The starting design is a nanobody (VHH) of 118 residues, directed at a chaperone DnaJ C-terminal domain-containing protein from Pentapetalae.

Target sequence: MPNENNFSVLMQVADDPVFVREGADVYVDANISFTQAILGGKVEVPTLSGKTQVNIPKGVQPGQLVVLRGKGLSKHGFLVDHGDQYVRFCINFPTAINERQHAILEEFAKEEINNQNDTSSEGNCFSSSMDRSDV

Starting nanobody: QVKLEESGGGLVQAGGSLRLSCAASGSISSIILMGWFRQAPGKEREFVADIFFPRDSPYYADSVKGRFTIYRDNYKNTVYLQMNSLKPEDTAVYYCNAYGYGSGEHYWGQGTQVTVSS

Here is the predicted structure of the unmutated complex.
């Protein structure tokens, strides 16, 4: 019997649904951890010319966009005019953590109460789960 | 390294329809965009339509929106341009174009003549 399970997906950026077009612009989701969202950092994202590193702004909000100018598609098919690439940050929260992580988060929560006393509800209303209802 | 072969051009009366085809061959694994440009005598080449292979996302020039439809065959590296409600102003040589991921190169076909008579 033929077994097709060993066919690895050859990474073909041209057929990868990670890029979503809007005119000459393209959109790419970047998955980051909640600690990266708070502390900032760098994440590698695909572009039409290959992978590049994108800075994660400290305190970035779910769905926030960063623009990579000129990394979109050629406008009207000519080389000189290009649209942009937008990177949308998707913040992932772990569903399971080890004992050490749990202790660290408890200590963070104590500091949160002492320092801010303002519990934001925006994070509770906006899920970071994979909802692909955008174009 | 990439070869584009157009077909489907010809002579048609105004209000008629044609379907253009563009088949890509060679080193085609990096192509992410294919489309059509046209050039009438004495005029500059102008964009008509293209299709972005991720999600098969089409885009049209305003002059053809609603009359032309671009689509792709999932089993072939072939892009089609269905041209309806043709006007004499659509008379041109139609060129297939492909865009390569990574290289950023544009590939061109040799063109196919479309002539719309009144």
């Amino acid at each position: 019997m033929p077994n097709e399970n060993n066919f690895s997906v050859l990474m073909q950026v041209a057929d990868d649904p990670v890029f979503v077009r809007e005119g000459a612009d393209v959109y790419v989701d970047a998955n980051i951890s909640f600690t990266q969202a708070i502390l900032g950092g760098k994440v590698e994202v695909p572009t039409l010319s290959g992978k590049t590193q994108v800075n994660i702004p400290k305190g970035v909000q779910p769905g926030q966009l960063v623009v990579l100018r000129g990394k979109g598609l050629s406008k009207h098919g000519f080389l000189v005019d290009h649209g942009d690439q937008y990177v949308r940050f998707c913040i992932n929260f772990p569903t399971a953590i080890n004992e050490r992580q749990h202790a660290i988060l408890e200590e963070f929560a104590k500091e949160e109460i002492n320092n801010q006393n303002d519990t934001s509800s925006e994070g509770n209303c906006f899920s970071s789960s994979m909802d692909r209802s955008d174009v | 390294q990439v070869k584009l072969e157009e077909s489907g051009g010809g002579l048609v009366q105004a209000g008629g329809s044609l379907r253009l085809s563009c088949a890509a061959s060679g080193s085609i694994s990096s192509i992410i965009l294919m489309g059509w440009f046209r050039q009438a005598p004495g005029k500059e080449r102008e964009f008509v339509a293209d299709i972005f292979f991720p999600r098969d996302s089409p885009y049209y020039a305003d002059s053809v929106k609603g009359r032309f439809t671009i689509y792709r065959d999932n089993y072939k590296n072939t892009v089609y341009l269905q041209m309806n409600s043709l006007k004499p102003e659509d008379t041109a040589v139609y060129y297939c174009n492909a865009y390569g991921y990574g290289s950023g190169e544009h590939y061109w076909g040799q063109g196919t003549q479309v002539t719309v008579s009144s």

Residues are numbered sequentially along each chain, with no antibody numbering scheme. All structures and binding effects here are model predictions, and none is an experimental finding.

The nanobody meets the target with all three CDRs. In CDR2, Phe52 rests against the target's Phe19, Arg21, Val26, Leu48 and Leu73, while Asp50 forms a salt bridge with the target's Arg21. Ile32 of CDR1 touches the target's Ala14 and Leu48. In CDR3, Tyr101 and Gly102 hydrogen-bond to the target backbone at Thr47 and Leu48, and framework residues Phe37 and Phe47 lean on the target's His76. Each mutant is built on the best design so far, called the template, and compared with it.

Benchmarked against the starting design, the I28T+S30L mutant ranks higher for predicted binding and becomes the template. Neither CDR1 position holds a steady target contact before or after, and the binder's Tyr59 loses its contact with the target's Gly23. The contacts do not explain the gain.

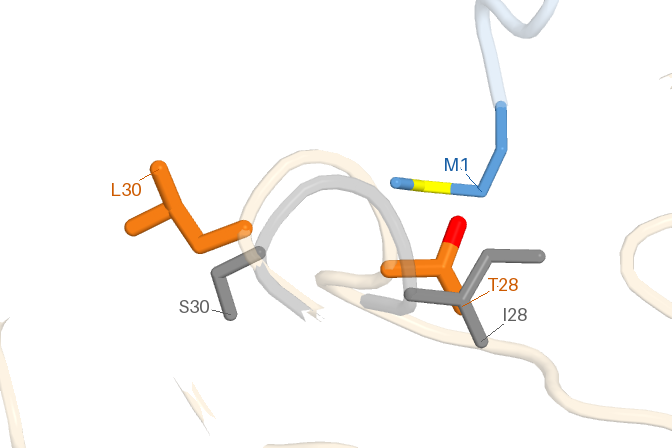
S30L and I28T are shown near the target's Met1, with old side chains in gray, new ones in orange and target residues in blue. The close-ups each come from a single predicted structure, whose polar contacts are dashed; the discussion ignores those that don't recur across predictions.

The predicted effect of G26R+F53W on affinity is strongly detrimental. In the template, Gly26 of CDR1 has no lasting contact and Phe53 of CDR2 only grazes the target's Ala14. The mutant cannot be placed with confidence, so either larger side chain could be responsible. The template stays.

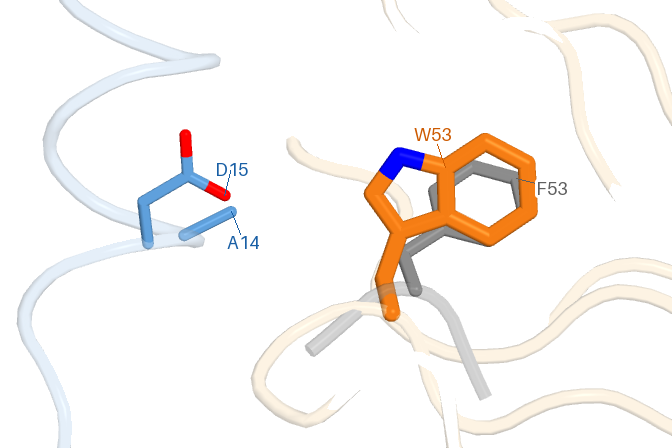
F53W is shown beside the target's Ala14 and Asp15.

Binding is next evaluated for F52Y, which is predicted to hurt it severely. Phe52 lies among the target's Phe19, Val26, Leu48 and Leu73 and alongside Arg21, and the tyrosine mutant has no reliable pose. Tyrosine adds just a hydroxyl, which suggests that this largely hydrophobic site has no room or no partner for it. The mutation is dropped.

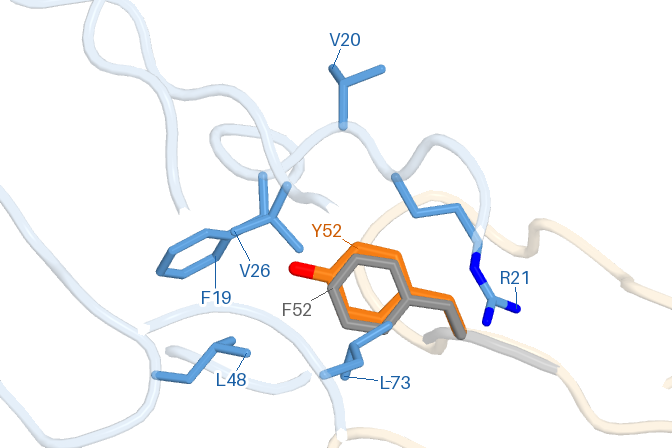
F52Y is laid onto the earlier pose among the target's Phe19, Arg21, Val26, Leu48 and Leu73.

When you put Y99L+G104R into CDR3, predicted affinity for the target rises. Gly104 had no steady contact, whereas Arg104 lies along the target's Leu48, Ser49 and Lys71 and hydrogen-bonds to His82 and the backbone of Gly70 and Gly72. Arginine suits such a loop, since its long stem can pack while its tip donates hydrogen bonds to carbonyls. Position 99 merely trades a faint touch on the target's His82 for one on Leu73. The pose shifts, and the binder's Leu33 also reaches that leucine. Both mutations are carried forward, though this mutant alone cannot divide the credit.

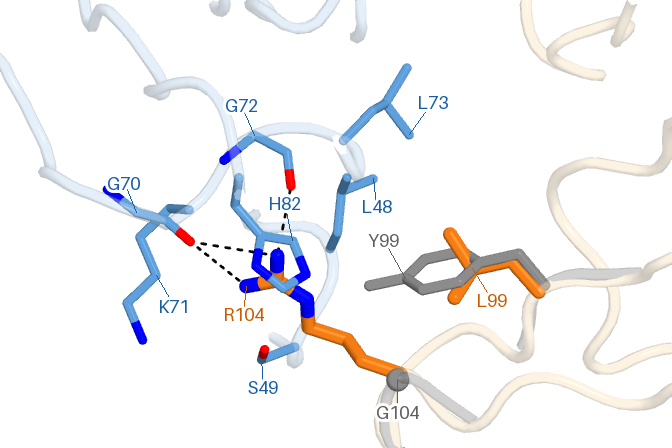
G104R and Y99L are shown with the target's Leu48, Ser49, Gly70 to Leu73 and His82.

Upon I32T+G102A, the complex is predicted to form far less readily. In the template, Ile32 brushes the target's Leu48 and Gly102 makes a backbone-to-backbone hydrogen bond with it. No trustworthy pose emerges for the mutant. Threonine may be too polar here, or alanine may strain a backbone shape that glycine allows. Neither is kept.

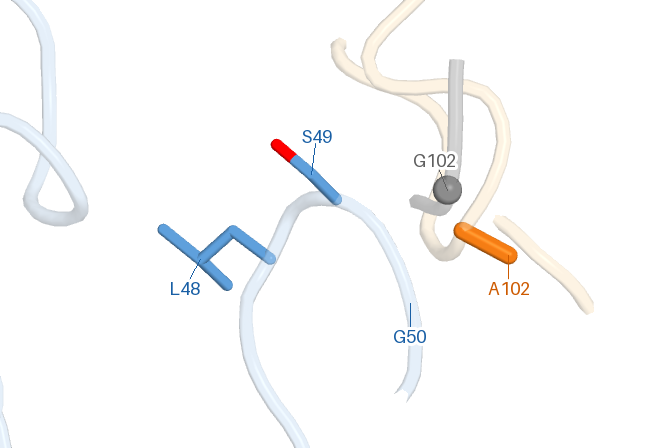
G102A is shown next to the target's Leu48, Ser49 and Gly50.

According to the structural model, S29Q increases binding to the target. Ser29 of CDR1 only skims the target's Val13, while the longer glutamine settles against Gln12 on the same strand. The binder's Phe37 also picks up a contact with the target's His76. Extra reach plausibly helps, and this mutant becomes the template.

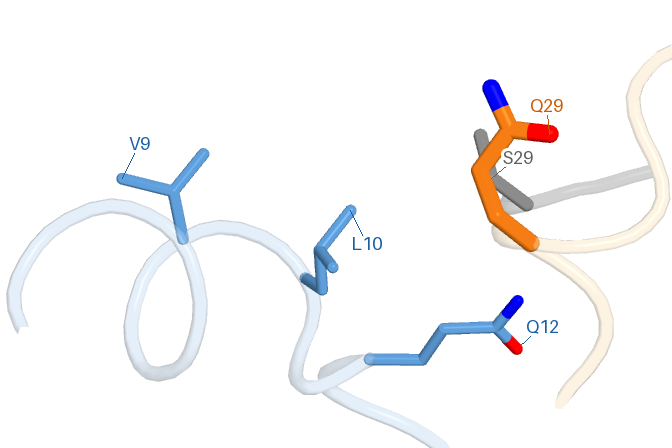
S29Q is shown with the target's Val9, Leu10 and Gln12.

Set against the template, the F52I+G102A mutant ranks far lower for predicted binding and is discarded. Its pose is too uncertain to show what becomes of Phe52's contacts with the target's Phe19, Arg21, Leu48 and Leu73, or of Gly102's backbone bond. Isoleucine is hydrophobic but may fill the site less well than a flat ring. G102A also appeared in an earlier losing pair, however, so isoleucine cannot be singled out.

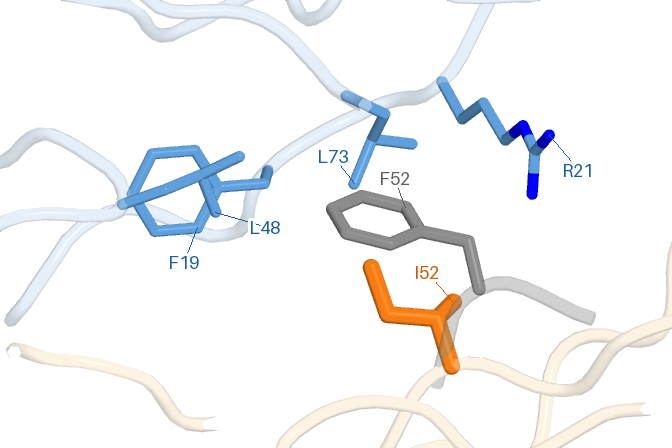
F52I is shown among the target's Phe19, Arg21, Leu48 and Leu73.

For D50R+Y101R, the expected effect on affinity is heavily detrimental. Asp50 pairs with the target's Arg21, and Tyr101 covers the target's Val13, Phe19 and Leu48 while bonding to the Thr47 backbone. The mutant finds no convincing placement. One arginine would face a like charge and the other a hydrophobic patch, so either could be costly. The template is unchanged.

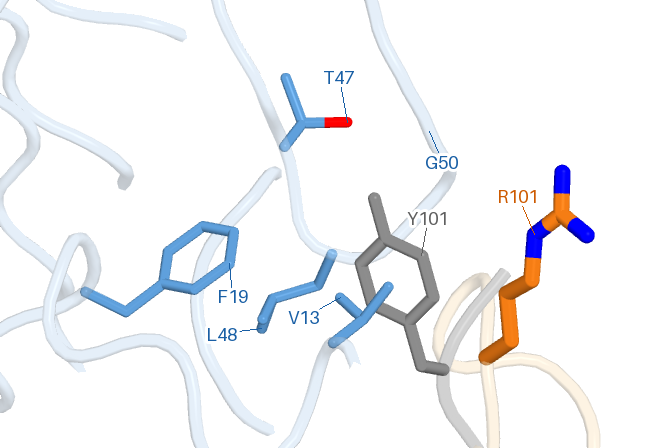
Y101R is laid onto the earlier pose near the target's Val13, Phe19, Thr47 and Leu48.

Evaluated for binding, I32Y+Y101R is predicted to hurt it badly. Ile32 sits on the target's Ala14 and Phe19 in this template, but Tyr32 contacts Leu48 and Leu73 instead. Arg101 keeps only a glancing touch on the target's Leu48, losing the tyrosine's packing and hydrogen bond. The binder's Leu33 also leaves the target's Leu73, and Arg104 leaves Leu48 and Ser49. The pair seems to disturb the hydrophobic center of the interface and is not retained.

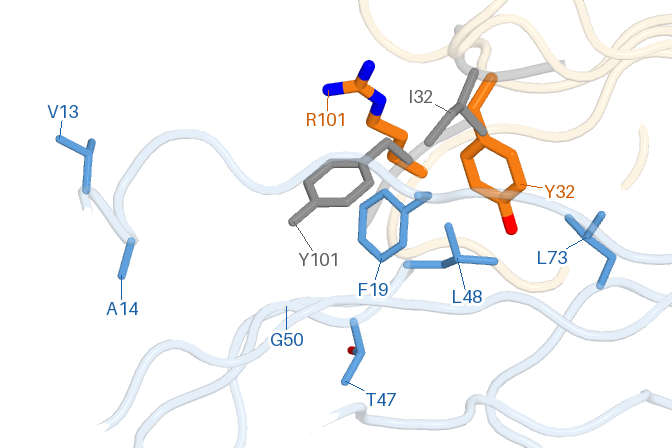
Y101R and I32Y are shown with the target's Val13, Ala14, Phe19, Thr47, Leu48 and Leu73.

Put R55S+G102R into the binder, and predicted affinity falls sharply. Arg55 of CDR2 rests on the target's Val20, whereas serine makes only faint contact with Phe19, Val20 and Arg21. Arg102 preserves the backbone bond to the target's Leu48 and adds contact with Ser49, so that bond does not strictly need glycine. Yet the pose moves, and the binder's Ile32, Phe37 and Ser57 lose contact with the target's Ala14, His76 and Arg21, respectively. Those losses may outweigh the local gain, and the template stands.

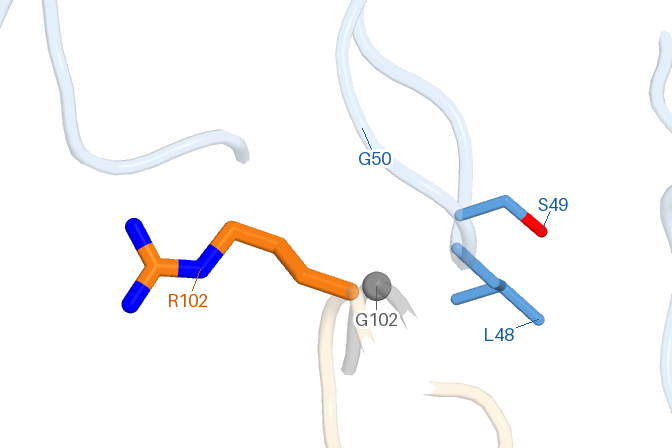
G102R is shown beside the target's Leu48, Ser49 and Gly50.

With P54K, the modelled complex forms much less readily. Pro54 of CDR2 nestles against the target's Ala14 and Phe19, and the lysine mutant yields no dependable pose. Proline probably both stiffens the loop and supplies a compact nonpolar surface, which a flexible, charged lysine would not. Proline stays.

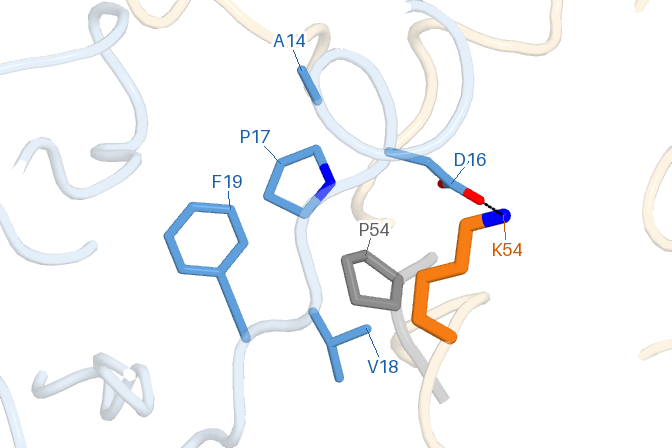
P54K is shown with the target's Ala14 and Asp16 to Phe19.

The structural model indicates that T28S increases binding. Thr28 lightly touches the target's Gln12, and Ser28 has no steady contact. The changes lie elsewhere: the binder's Ala24 and Ile31 gain contact with the target's Met11, although Arg104 gives up its hydrogen bond to His82. Removing a methyl group may let CDR1 settle differently along the target, an indirect effect. This mutant is the new template.

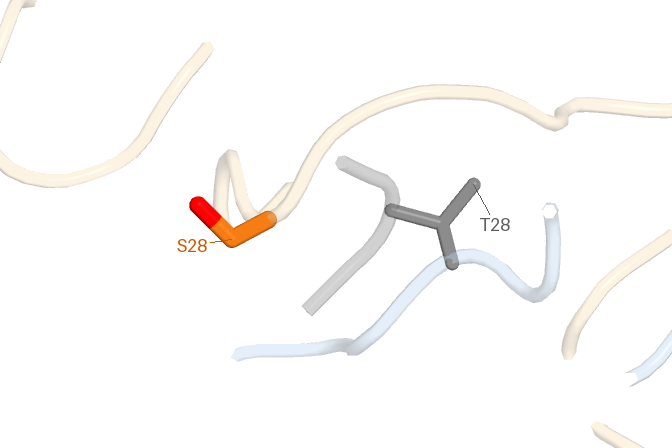
T28S is shown with the old binder laid onto the new pose, with no target residue close enough to be drawn.

Compared with the template, the I32W mutant ranks lower for predicted binding. Tryptophan keeps isoleucine's contacts with the target's Ala14 and Phe19, and adds packing and a hydrogen bond to the backbone at Leu48. CDR3 gains contacts too. However, the binder's Ile31 loses its backbone bond to the target's Gln12, Ala24 leaves Met11, and Leu33 leaves Leu73. The large ring appears to gain its contacts at its neighbors' expense, and Ile32 is retained.

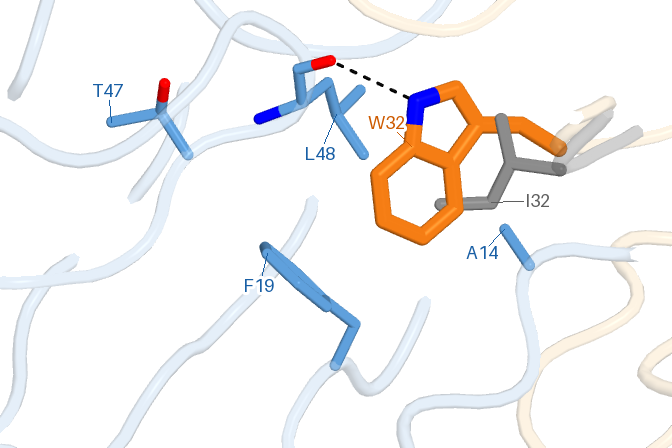
I32W is shown against the target's Ala14, Phe19, Thr47 and Leu48.

The computed effect of the reversion R104G on affinity is detrimental. Glycine hardly reaches the target's Leu48 and Ser49, and loses the contact with Lys71 and the hydrogen bonds to Gly70 and Gly72. The pose shifts, and even Ile31 in CDR1 loses its backbone bonds to the target's Gln12 and Ala14. This single mutation isolates a contribution from Arg104, which seems to steady the whole binding orientation. The arginine stays.

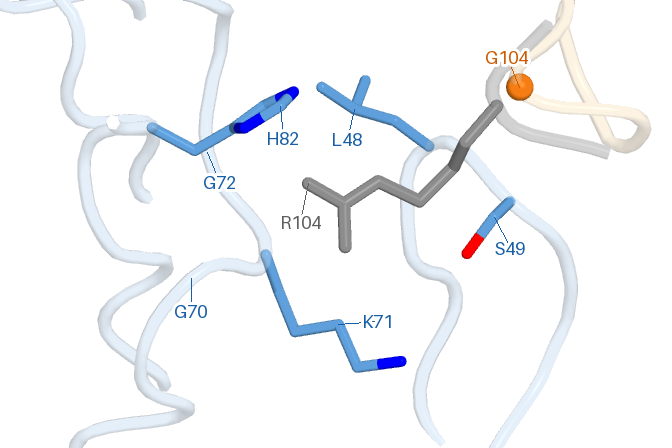
R104G is shown with the target's Leu48, Ser49, Gly70 to Gly72 and His82.

Binding is then assessed for Y59H+H106I, which is predicted to hurt it. Tyr59 of CDR2 spans the target's Gly23 and His76, while the smaller histidine contacts Arg21 instead. His106 of CDR3 hydrogen-bonds to the target's Ser74, which an isoleucine side chain cannot do, and Ile106 only grazes Gly77. The binder's Ala24 and Ile31 also leave the target's Met11. Either mutation could account for the decline, and neither is adopted.

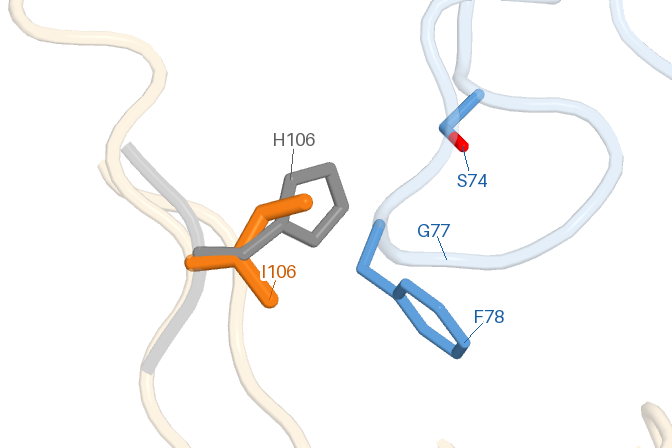
H106I is shown near the target's Ser74, Gly77 and Phe78.

When you introduce F53Q, predicted affinity drops steeply. In this template Phe53 lies against the target's Val13 and Asp15, but glutamine finds no stable contact. The pose shifts, and the binder forms new contacts with the target's Asp16, Pro17 and Leu48 while losing those from Ala24, Leu30 and Ile31 to Met11 and Gln12. The phenyl ring likely helps seat the binder on this strand, and it is kept.

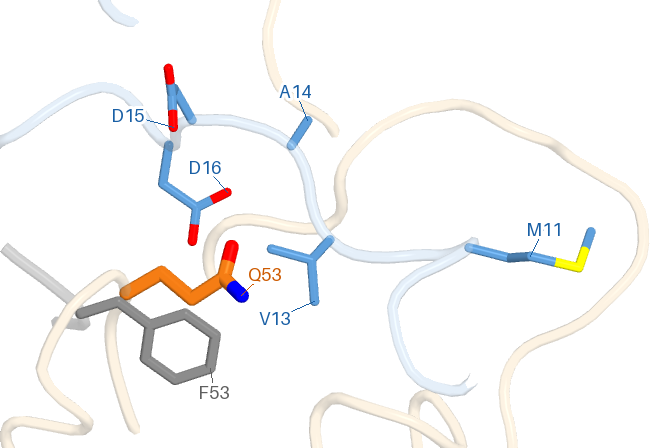
F53Q is shown with the target's Met11 and Val13 to Asp16.

Upon F52Y, now made in the current template, the complex is predicted to form far less readily. Phe52 still contacts the target's Phe19, Arg21, Leu48 and Leu73, and the tyrosine mutant again cannot be positioned reliably. The same result in two backgrounds strengthens the inference that the hydroxyl does not fit. The template is unchanged.

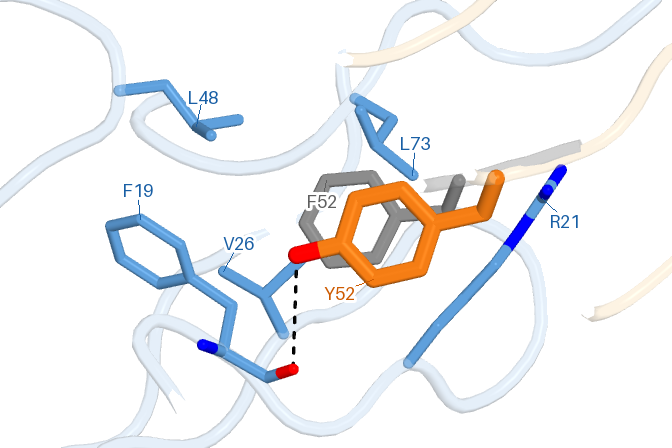
F52Y is shown among the target's Phe19, Arg21, Val26, Leu48 and Leu73.

The best design overall carries I28S+S29Q+S30L+Y99L+G104R. Its predicted binding is far better than that of the start, and its interface is modelled with confidence.

Final nanobody: QVKLEESGGGLVQAGGSLRLSCAASGSSQLIILMGWFRQAPGKEREFVADIFFPRDSPYYADSVKGRFTIYRDNYKNTVYLQMNSLKPEDTAVYYCNALGYGSREHYWGQGTQVTVSS

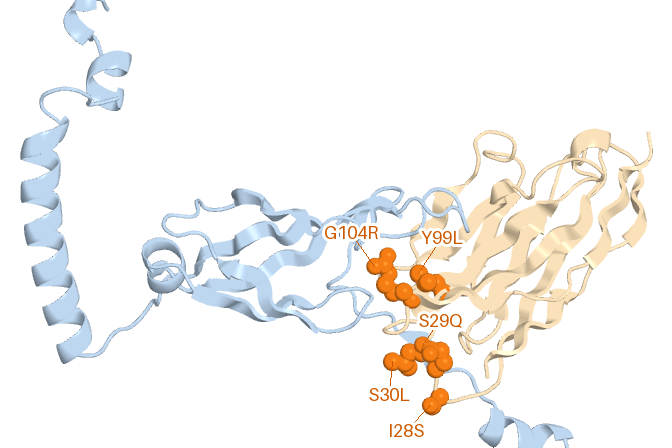
The final complex is shown with the target in pale blue, the binder in pale orange and the side chains that differ from the start as orange spheres.

Against this target, the predictions favor a hydrophobic center over the target's Ala14, Phe19, Leu48 and Leu73. The binder supplies it with an unmodified phenyl ring at 52, a compact proline at 54, a medium-sized isoleucine at 32 and Tyr101, which also bonds to the target's Thr47 backbone. Phenylalanine at 53 is preferred over the target's Val13 and Asp15. Around this center, the models favor arginine at 104 to engage the backbone of the target's Gly70 and Gly72. They also favor a CDR1 that lies along the target's Met11 to Ala14, with a small serine at 28, glutamine at 29 and Ile31 free to make its backbone hydrogen bonds.

Asp50 opposite the target's Arg21, along with Arg55, Tyr59, Gly102 and His106, is sensible to preserve, although each was changed only in a pair. The predictions argue against a hydroxyl on the ring at 52, a polar glutamine at 53, lysine at 54 and tryptophan at 32, and less directly against arginine at 101. They also discourage adding contacts at one position when these displace the binder from the target's Met11 to Ala14 segment.